The starting design is an 88-residue minibinder for which the model finds no dependable placement on its target, the ligand binding domain of an archaeal AsnC/Lrp transcription regulator. All structures and binding effects here are model predictions, and experiments might show otherwise.

Target sequence: MAYGVLLLKVEWKNLREVIKKVAELEKVVDVFPVYGEYDVVVIIEGEDYAEIATITSEVNGYRGVKRSETLVAG

Starting design: HRIAVEIATEERVERRRRVFPDAEVRIFDIEAESVDAAIEEADRIARRAYREFRRESSSGVLMAPMLIPGKDGKTFKVVAMALPKSSQ

Co-folded model of the target and the binder:
């Protein structure tokens, strides 16, 4: 098991939509809004880092996602 | 603007602390007449805590404060968490 943390900057008008879609992903164990440099934090639990990268790539393509930063943890 | 307060469980708080071991965490025990009153108190506590945190150090991400209701409906825990910019 590996955890990934994905930080998202999103268009304000798409915030609810992005959170809803991300929450539907099986491997996403938490998603919540934050304040500051980013707007959303996503916590992903995958089998390995390759699975986490696949999920983060998918989320990056969602409507309204302006940029992201991925942090992986062992 | 008022900071949105999240109603949370001990389990959710524990999970976030495990994921972010370097986060600044402040926990406050409060008493309130109702959940709505507790939410307002949590908002005040969070605003003060985050203002103090910014003055002492910079932070890249400020989490919405979490309110954990106690069994008696009169006691609550307020959890404020902030991620240092360098440890995101």
């Amino acid at each position: 098991m590996a955890y990934g943390v994905l930080l998202l900057k999103v268009e304000w008008k798409n915030l609810r939509e992005v959170i809803k879609k991300v929450a539907e992903l099986e491997k996403v164990v938490d998603v919540f809004p934050v304040y500051g440099e980013y707007d959303v934090v996503v916590i992903i639990e995958g089998e390995d880092y390759a699975e986490i990268a696949t999920i983060t790539s998918e989320v990056n393509g969602y409507r309204g996602v302006k940029r992201s930063e991925t942090l992986v943890a062992g | 603007h008022r900071i949105a307060v999240e109603i949370a469980t001990e389990e959710r708080v524990e999970r976030r602390r495990r994921v972010f071991p370097d986060a600044e965490v402040r926990i406050f025990d409060i008493e309130a007449e109702s959940v709505d009153a507790a939410i307002e108190e949590a908002d005040r506590i969070a605003r003060r805590a985050y203002r103090e945190f910014r003055r002492e150090s910079s932070s890249g991400v400020l989490m919405a404060p979490m309110l954990i209701p106690g069994k008696d409906g009169k006691t609550f825990k307020v959890v404020a968490m902030a991620l240092p910019k360098s440890s995101q």

Each step makes substitutions in the current lead, initially the starting design. They are carried forward only if the variant comes out ahead.

## Step 1

What does I3A+R16D+V61A do to the binder? It comes out behind in the prediction. Two loop side chains shrink and a charge in the first helix is reversed, but neither design docks reliably, so contacts cannot identify the cause.

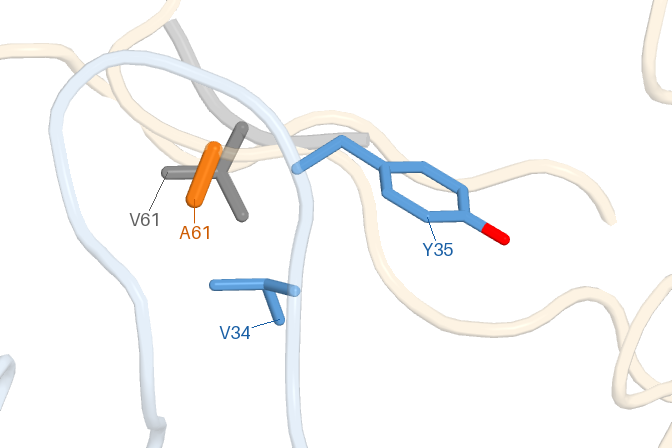
Binder V61A near target V34 and Y35, with the old side chain gray, the new one orange and target residues blue, as in the other close-ups. Each close-up shows one of several predicted models, with close polar atoms joined by dashes; the text goes by what most predictions agree on, which may be fewer bonds.

## Step 2

How does the loop substitution A4L fare? The prediction puts it level with the current lead. Leucine offers more hydrophobic surface than alanine, yet the binder's placement stays uncertain.

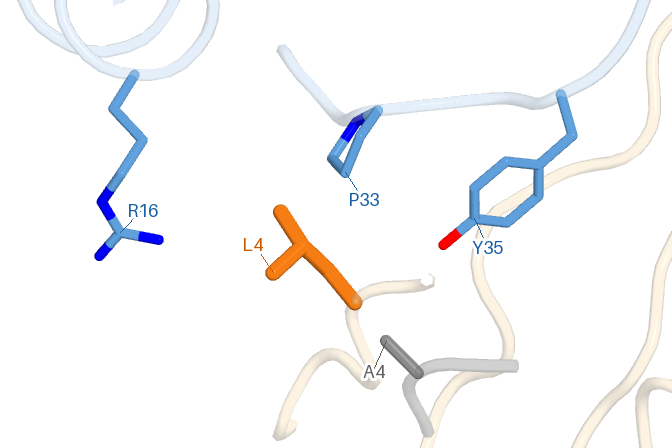
Binder A4L near target R16, P33 and Y35.

## Step 3

What follows from A64P, in the second strand? Predicted binding hardly moves. Where alanine had no reliable placement, proline rests against target F32 and P33, though this brings no overall gain.

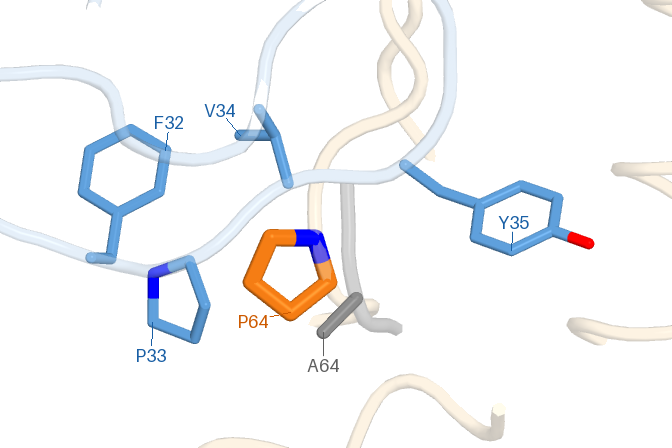
Binder A64P beside target F32, P33, V34 and Y35.

## Step 4

Does R15Y, in the first helix, make a difference? It draws even in the prediction. Trading a positive charge for an aromatic ring leaves the docking unresolved.

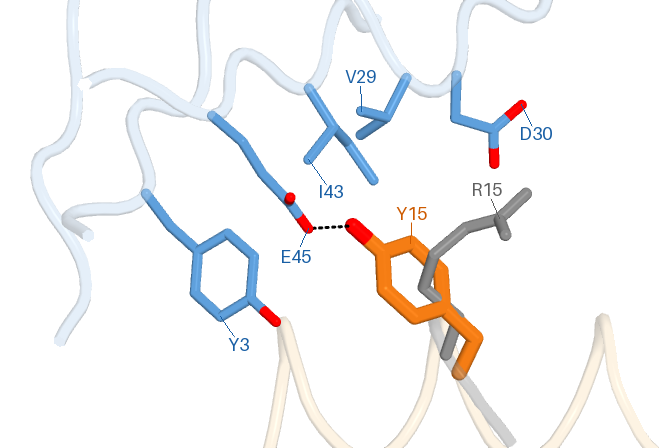
Binder R15Y near target Y3, D30 and I43.

## Step 5

What happens with I3G? The predicted result is a tie. The loop loses a hydrophobic side chain, and the glycine makes no lasting contact with the target.

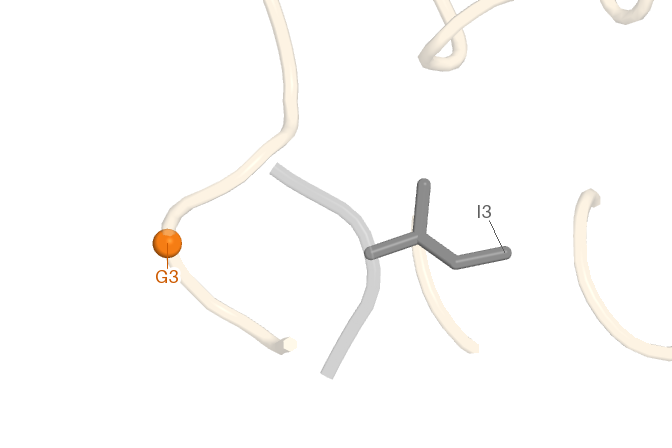
Binder I3G, with the old binder laid onto the new pose and no target residue close enough to draw.

## Step 6

Where does R16Y+V19I+G60H land? It falls behind in the prediction. The first helix loses a charge and gains bulk, and a loop gives up a flexible glycine. With no settled pose, their effects cannot be separated.

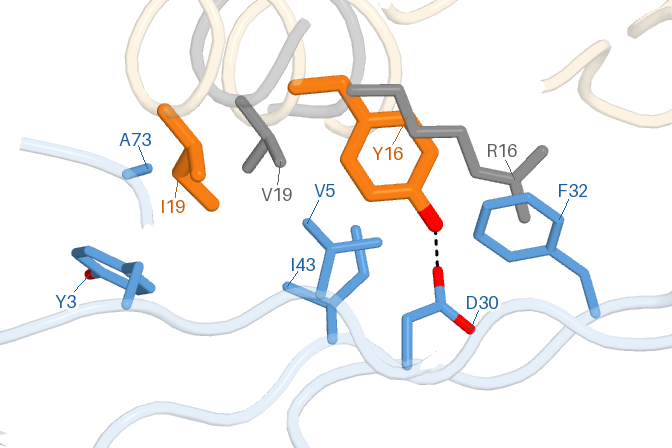
Binder R16Y+V19I near target V5, D30, F32 and I43.

## Step 7

How does L62F compare? The two designs are about equal in the prediction. A larger, aromatic side chain on the second strand still yields no definite binding arrangement.

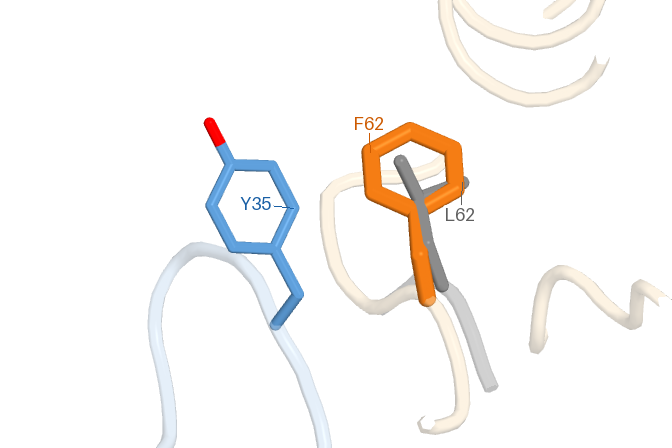
Binder L62F near target Y35.

## Step 8

What comes of R16K+V61S+L62K? The variant trails in the prediction. Besides the swap of one positive residue for another, two hydrophobic side chains become polar, but there are no trustworthy contacts to interpret.

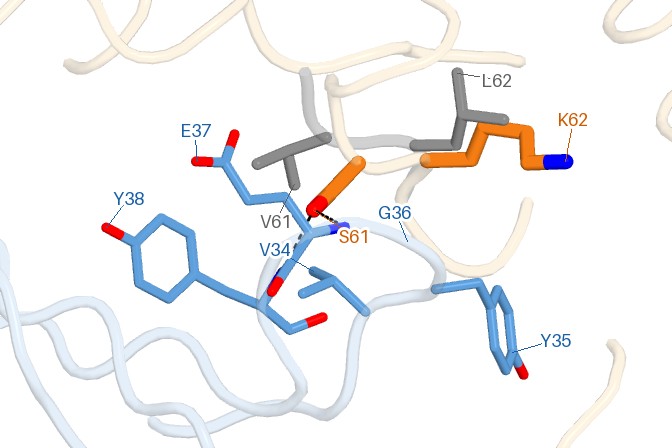
Binder V61S+L62K near target V34 through Y38.

## Step 9

And R16K alone? This too comes out behind in the prediction, again without a clear pose. Lysine keeps the charge, so arginine's reach or its flat, hydrogen-bonding tip may matter. That would also fit the setbacks involving aspartate and tyrosine here.

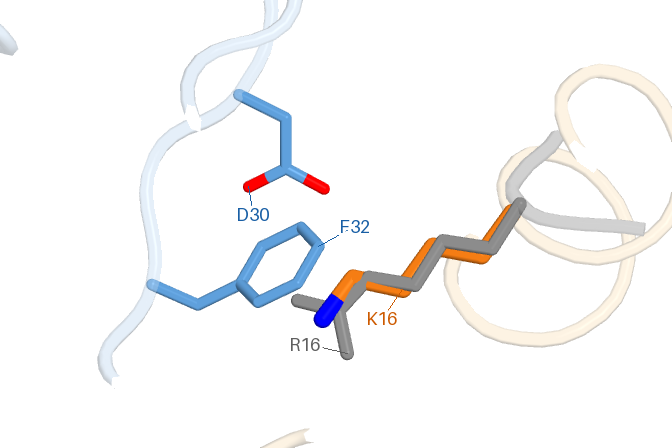
Binder R16K near target D30 and F32.

## Step 10

What is the effect of the loop substitution K85T? The prediction is essentially unchanged. The short, neutral threonine holds no persistent target contact, and the lysine had no dependable position to compare it with.

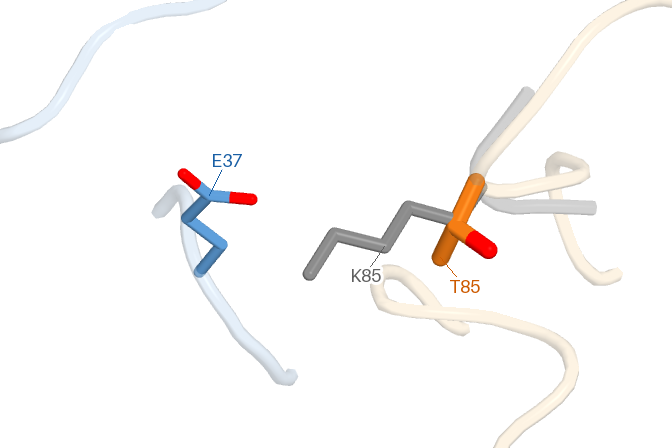
Binder K85T near target E37.

## Step 11

How does M63V, in the second strand, turn out? It comes out far ahead in the prediction and becomes the current lead. The previously unsettled binder now docks, with the backbone of its V63 hydrogen-bonded to the backbone of target Y35. Valine branches close to the main chain and favors an extended conformation, so it may hold the strand in shape for this pairing.

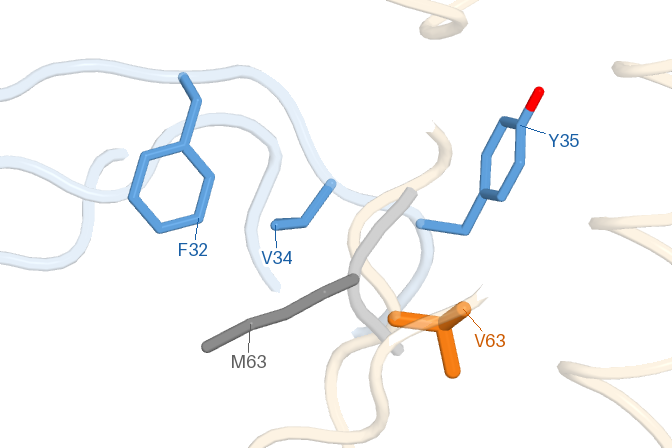
Binder M63V beside target F32, V34 and Y35.

## Step 12

What does R12H+D43E+L62E bring? It finishes level in the prediction, despite rearranged contacts. Binder position 12 loses a faint touch on target D30, and position 43 loses its hydrogen bond to target Y35. Binder A4, R47 and P65 also leave that tyrosine, while I3 reaches it and A4 meets target W12.

At position 62, glutamate gives up leucine's contact with target L7 but hydrogen-bonds to the backbone of target E37 and Y38. It also sits near the like charge of E37. These gains and costs may cancel.

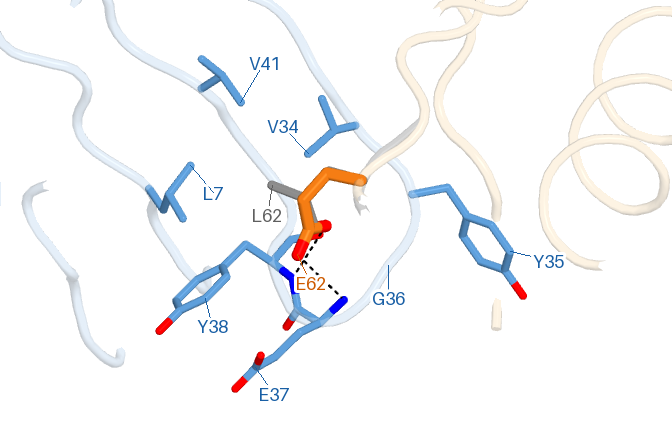
Binder L62E among target L7, V34, G36, E37 and Y38.

## Step 13

How does A4W perform? It is neither ahead nor behind in the prediction. Tryptophan keeps alanine's contacts with target P33 and Y35, adds L15 and V34, and hydrogen-bonds to the V34 backbone. Binder V63 also settles against target Y35. The contacts do not explain why this yields no gain.

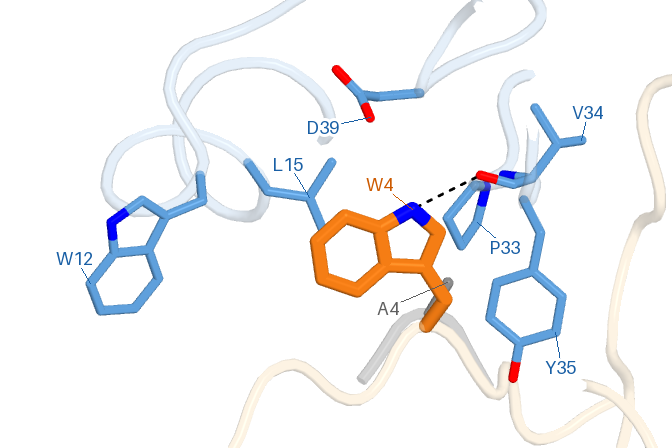
Binder A4W among target L15, P33, V34 and Y35.

## Step 14

What about E6D, in the same loop? The prediction has it on a par with the current lead. Glutamate only grazes target V31 and F32, whereas the shorter aspartate keeps the charge and lies against target P33.

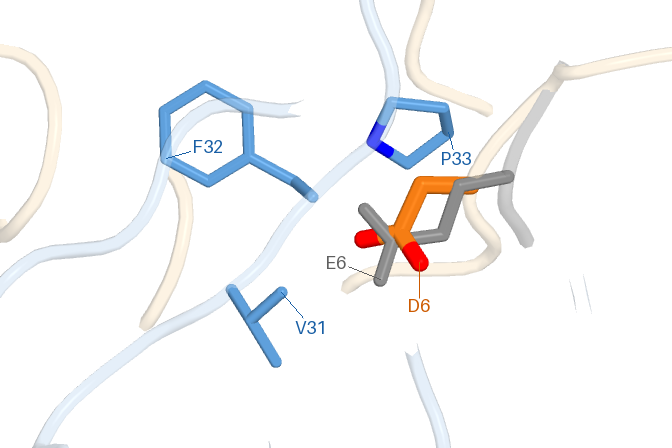
Binder E6D beside target V31, F32 and P33.

## Step 15

What results from I3R+D43M+L83R? It drops far behind in the prediction. At position 43, methionine touches target Y35 but lacks aspartate's hydrogen bond. Binder R83 loses leucine's packing on target F32, and R3 merely brushes the target, as isoleucine did.

Binder Y50, R54 and V61 gain polar links to target E37, while A4, L62 and P65 lose their respective contacts with target P33, V34 and Y35. The new links apparently cannot replace the lost packing, though no single substitution can be blamed.

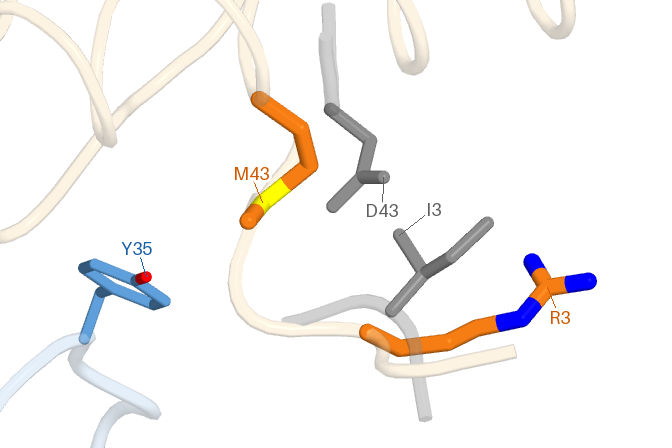
Binder I3R+D43M near target Y35.

## Step 16

How does A4W+E6D+P65A compare? The combination comes out ahead in the prediction and becomes the current lead. Binder W4 extends alanine's contacts with target P33 and Y35 to W12, V34 and D39, and forms hydrogen bonds with D39 and, through the backbone, Y35. Binder D6 again meets target P33, and A65 touches target Y35 as proline did.

A4W and E6D were each neutral alone. Removing the rigid proline may let the tryptophan seat differently, but P65A is never tested by itself, so the credit belongs to the set.

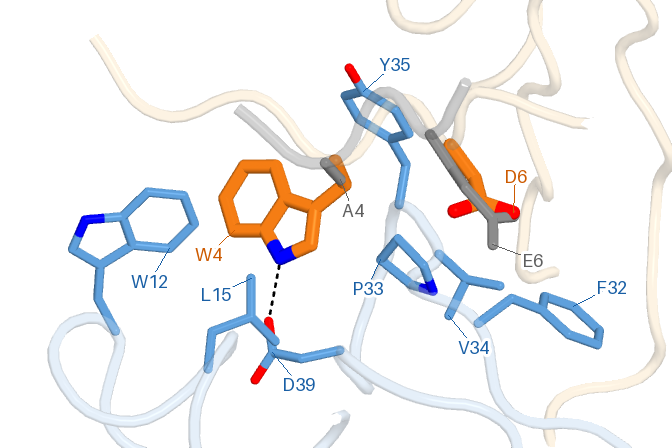
Binder A4W+E6D among target W12, P33, V34, Y35 and D39.

## Step 17

What does D6M do? The prediction places it far behind. Aspartate lay against target P33, but with methionine the binder loses its defined pose. Both glutamate and aspartate support docking, suggesting that an acidic or polar group matters here, although the contacts do not reveal why.

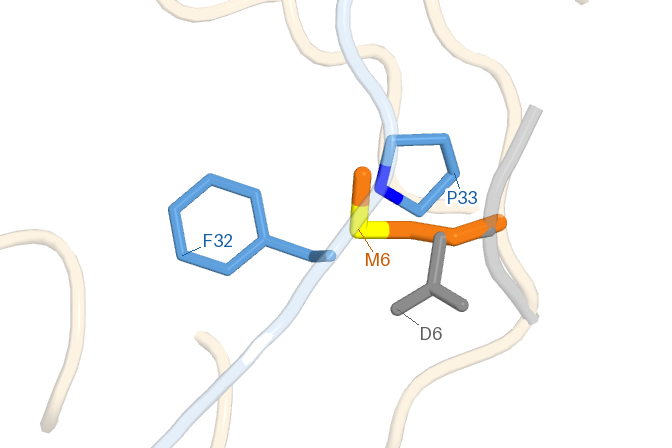
Binder D6M near target F32 and P33, with the variant laid onto the earlier design's pose.

## Step 18

Where does R2M+L83Q+S86T end up? It comes out behind in the prediction. Methionine preserves arginine's contact with target W12, and binder F20 gains one with target V41. However, Q83 loses leucine's hold on target F32, and T86 loses serine's slight touch on target L71. As in step 15, uncovering F32 is a plausible but unisolated cost.

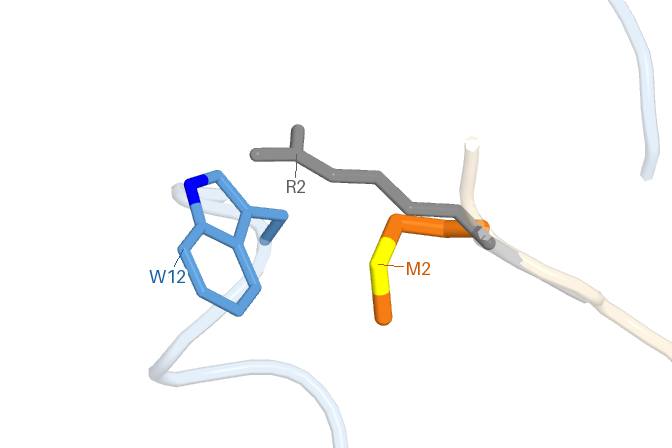
Binder R2M beside target W12.

## Step 19

How does R2M+W4Q+R47S fare? In the prediction, it finishes behind the current lead. Binder M2 keeps target W12 and adds L15. Glutamine at position 4 retains only target P33 and Y35, losing tryptophan's hydrogen bonds, and the short S47 scarcely reaches the Y35 ring that arginine lay against. Thinner packing around this tyrosine may explain the result.

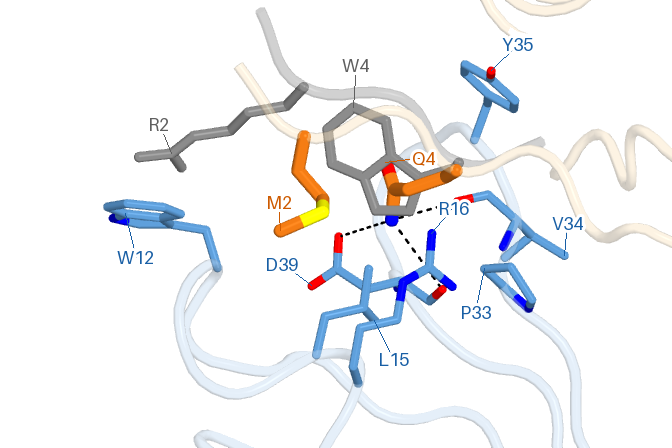
Binder W4Q+R2M near target W12, L15, P33, Y35 and D39.

## What the predictions favor

The best design comes from step 16 and carries A4W+E6D+M63V+P65A. It is far ahead of the start in the prediction, with a confidently modelled interface.

Final design: HRIWVDIATEERVERRRRVFPDAEVRIFDIEAESVDAAIEEADRIARRAYREFRRESSSGVLVAAMLIPGKDGKTFKVVAMALPKSSQ

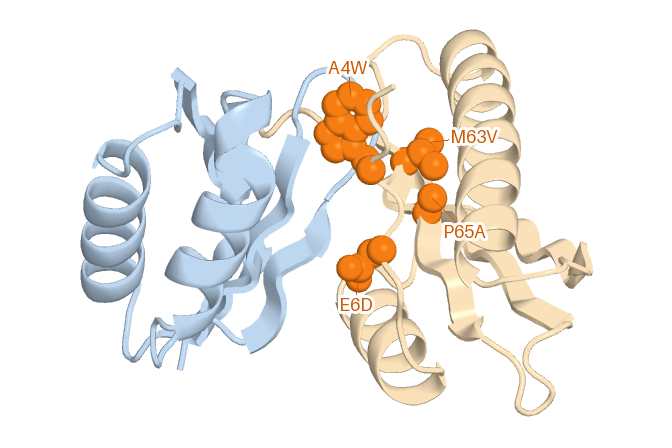
The final complex, with the target pale blue, the binder pale orange and side chains that differ from the start as orange spheres.

The predictions favor a binder built around target Y35. Strand-forming valine at binder position 63 pairs with its backbone, D43 hydrogen-bonds to it, and W4, V5, A46, R47 and A65 surround it. The large aromatic W4 also reaches target W12 and D39, but helps only in the combination with D6 and A65.

Nearby, hydrophobic binder residues cover nonpolar target surface: A64 and L83 on F32, V19 and F20 on I43, and L62 on L7 and V34. At the edges, binder R12 and R16 form salt bridges with target D30, and K85 forms one with target E37. Positions 12, 62 and 85 appear tolerant of change.

The models favor keeping arginine at binder position 16 and an acidic residue at 6. They argue against lysine at 16 and methionine at 6 or 63. Less certainly, since these substitutions came in groups, they discourage a polar residue at 83 and smaller side chains at 4 and 47 together.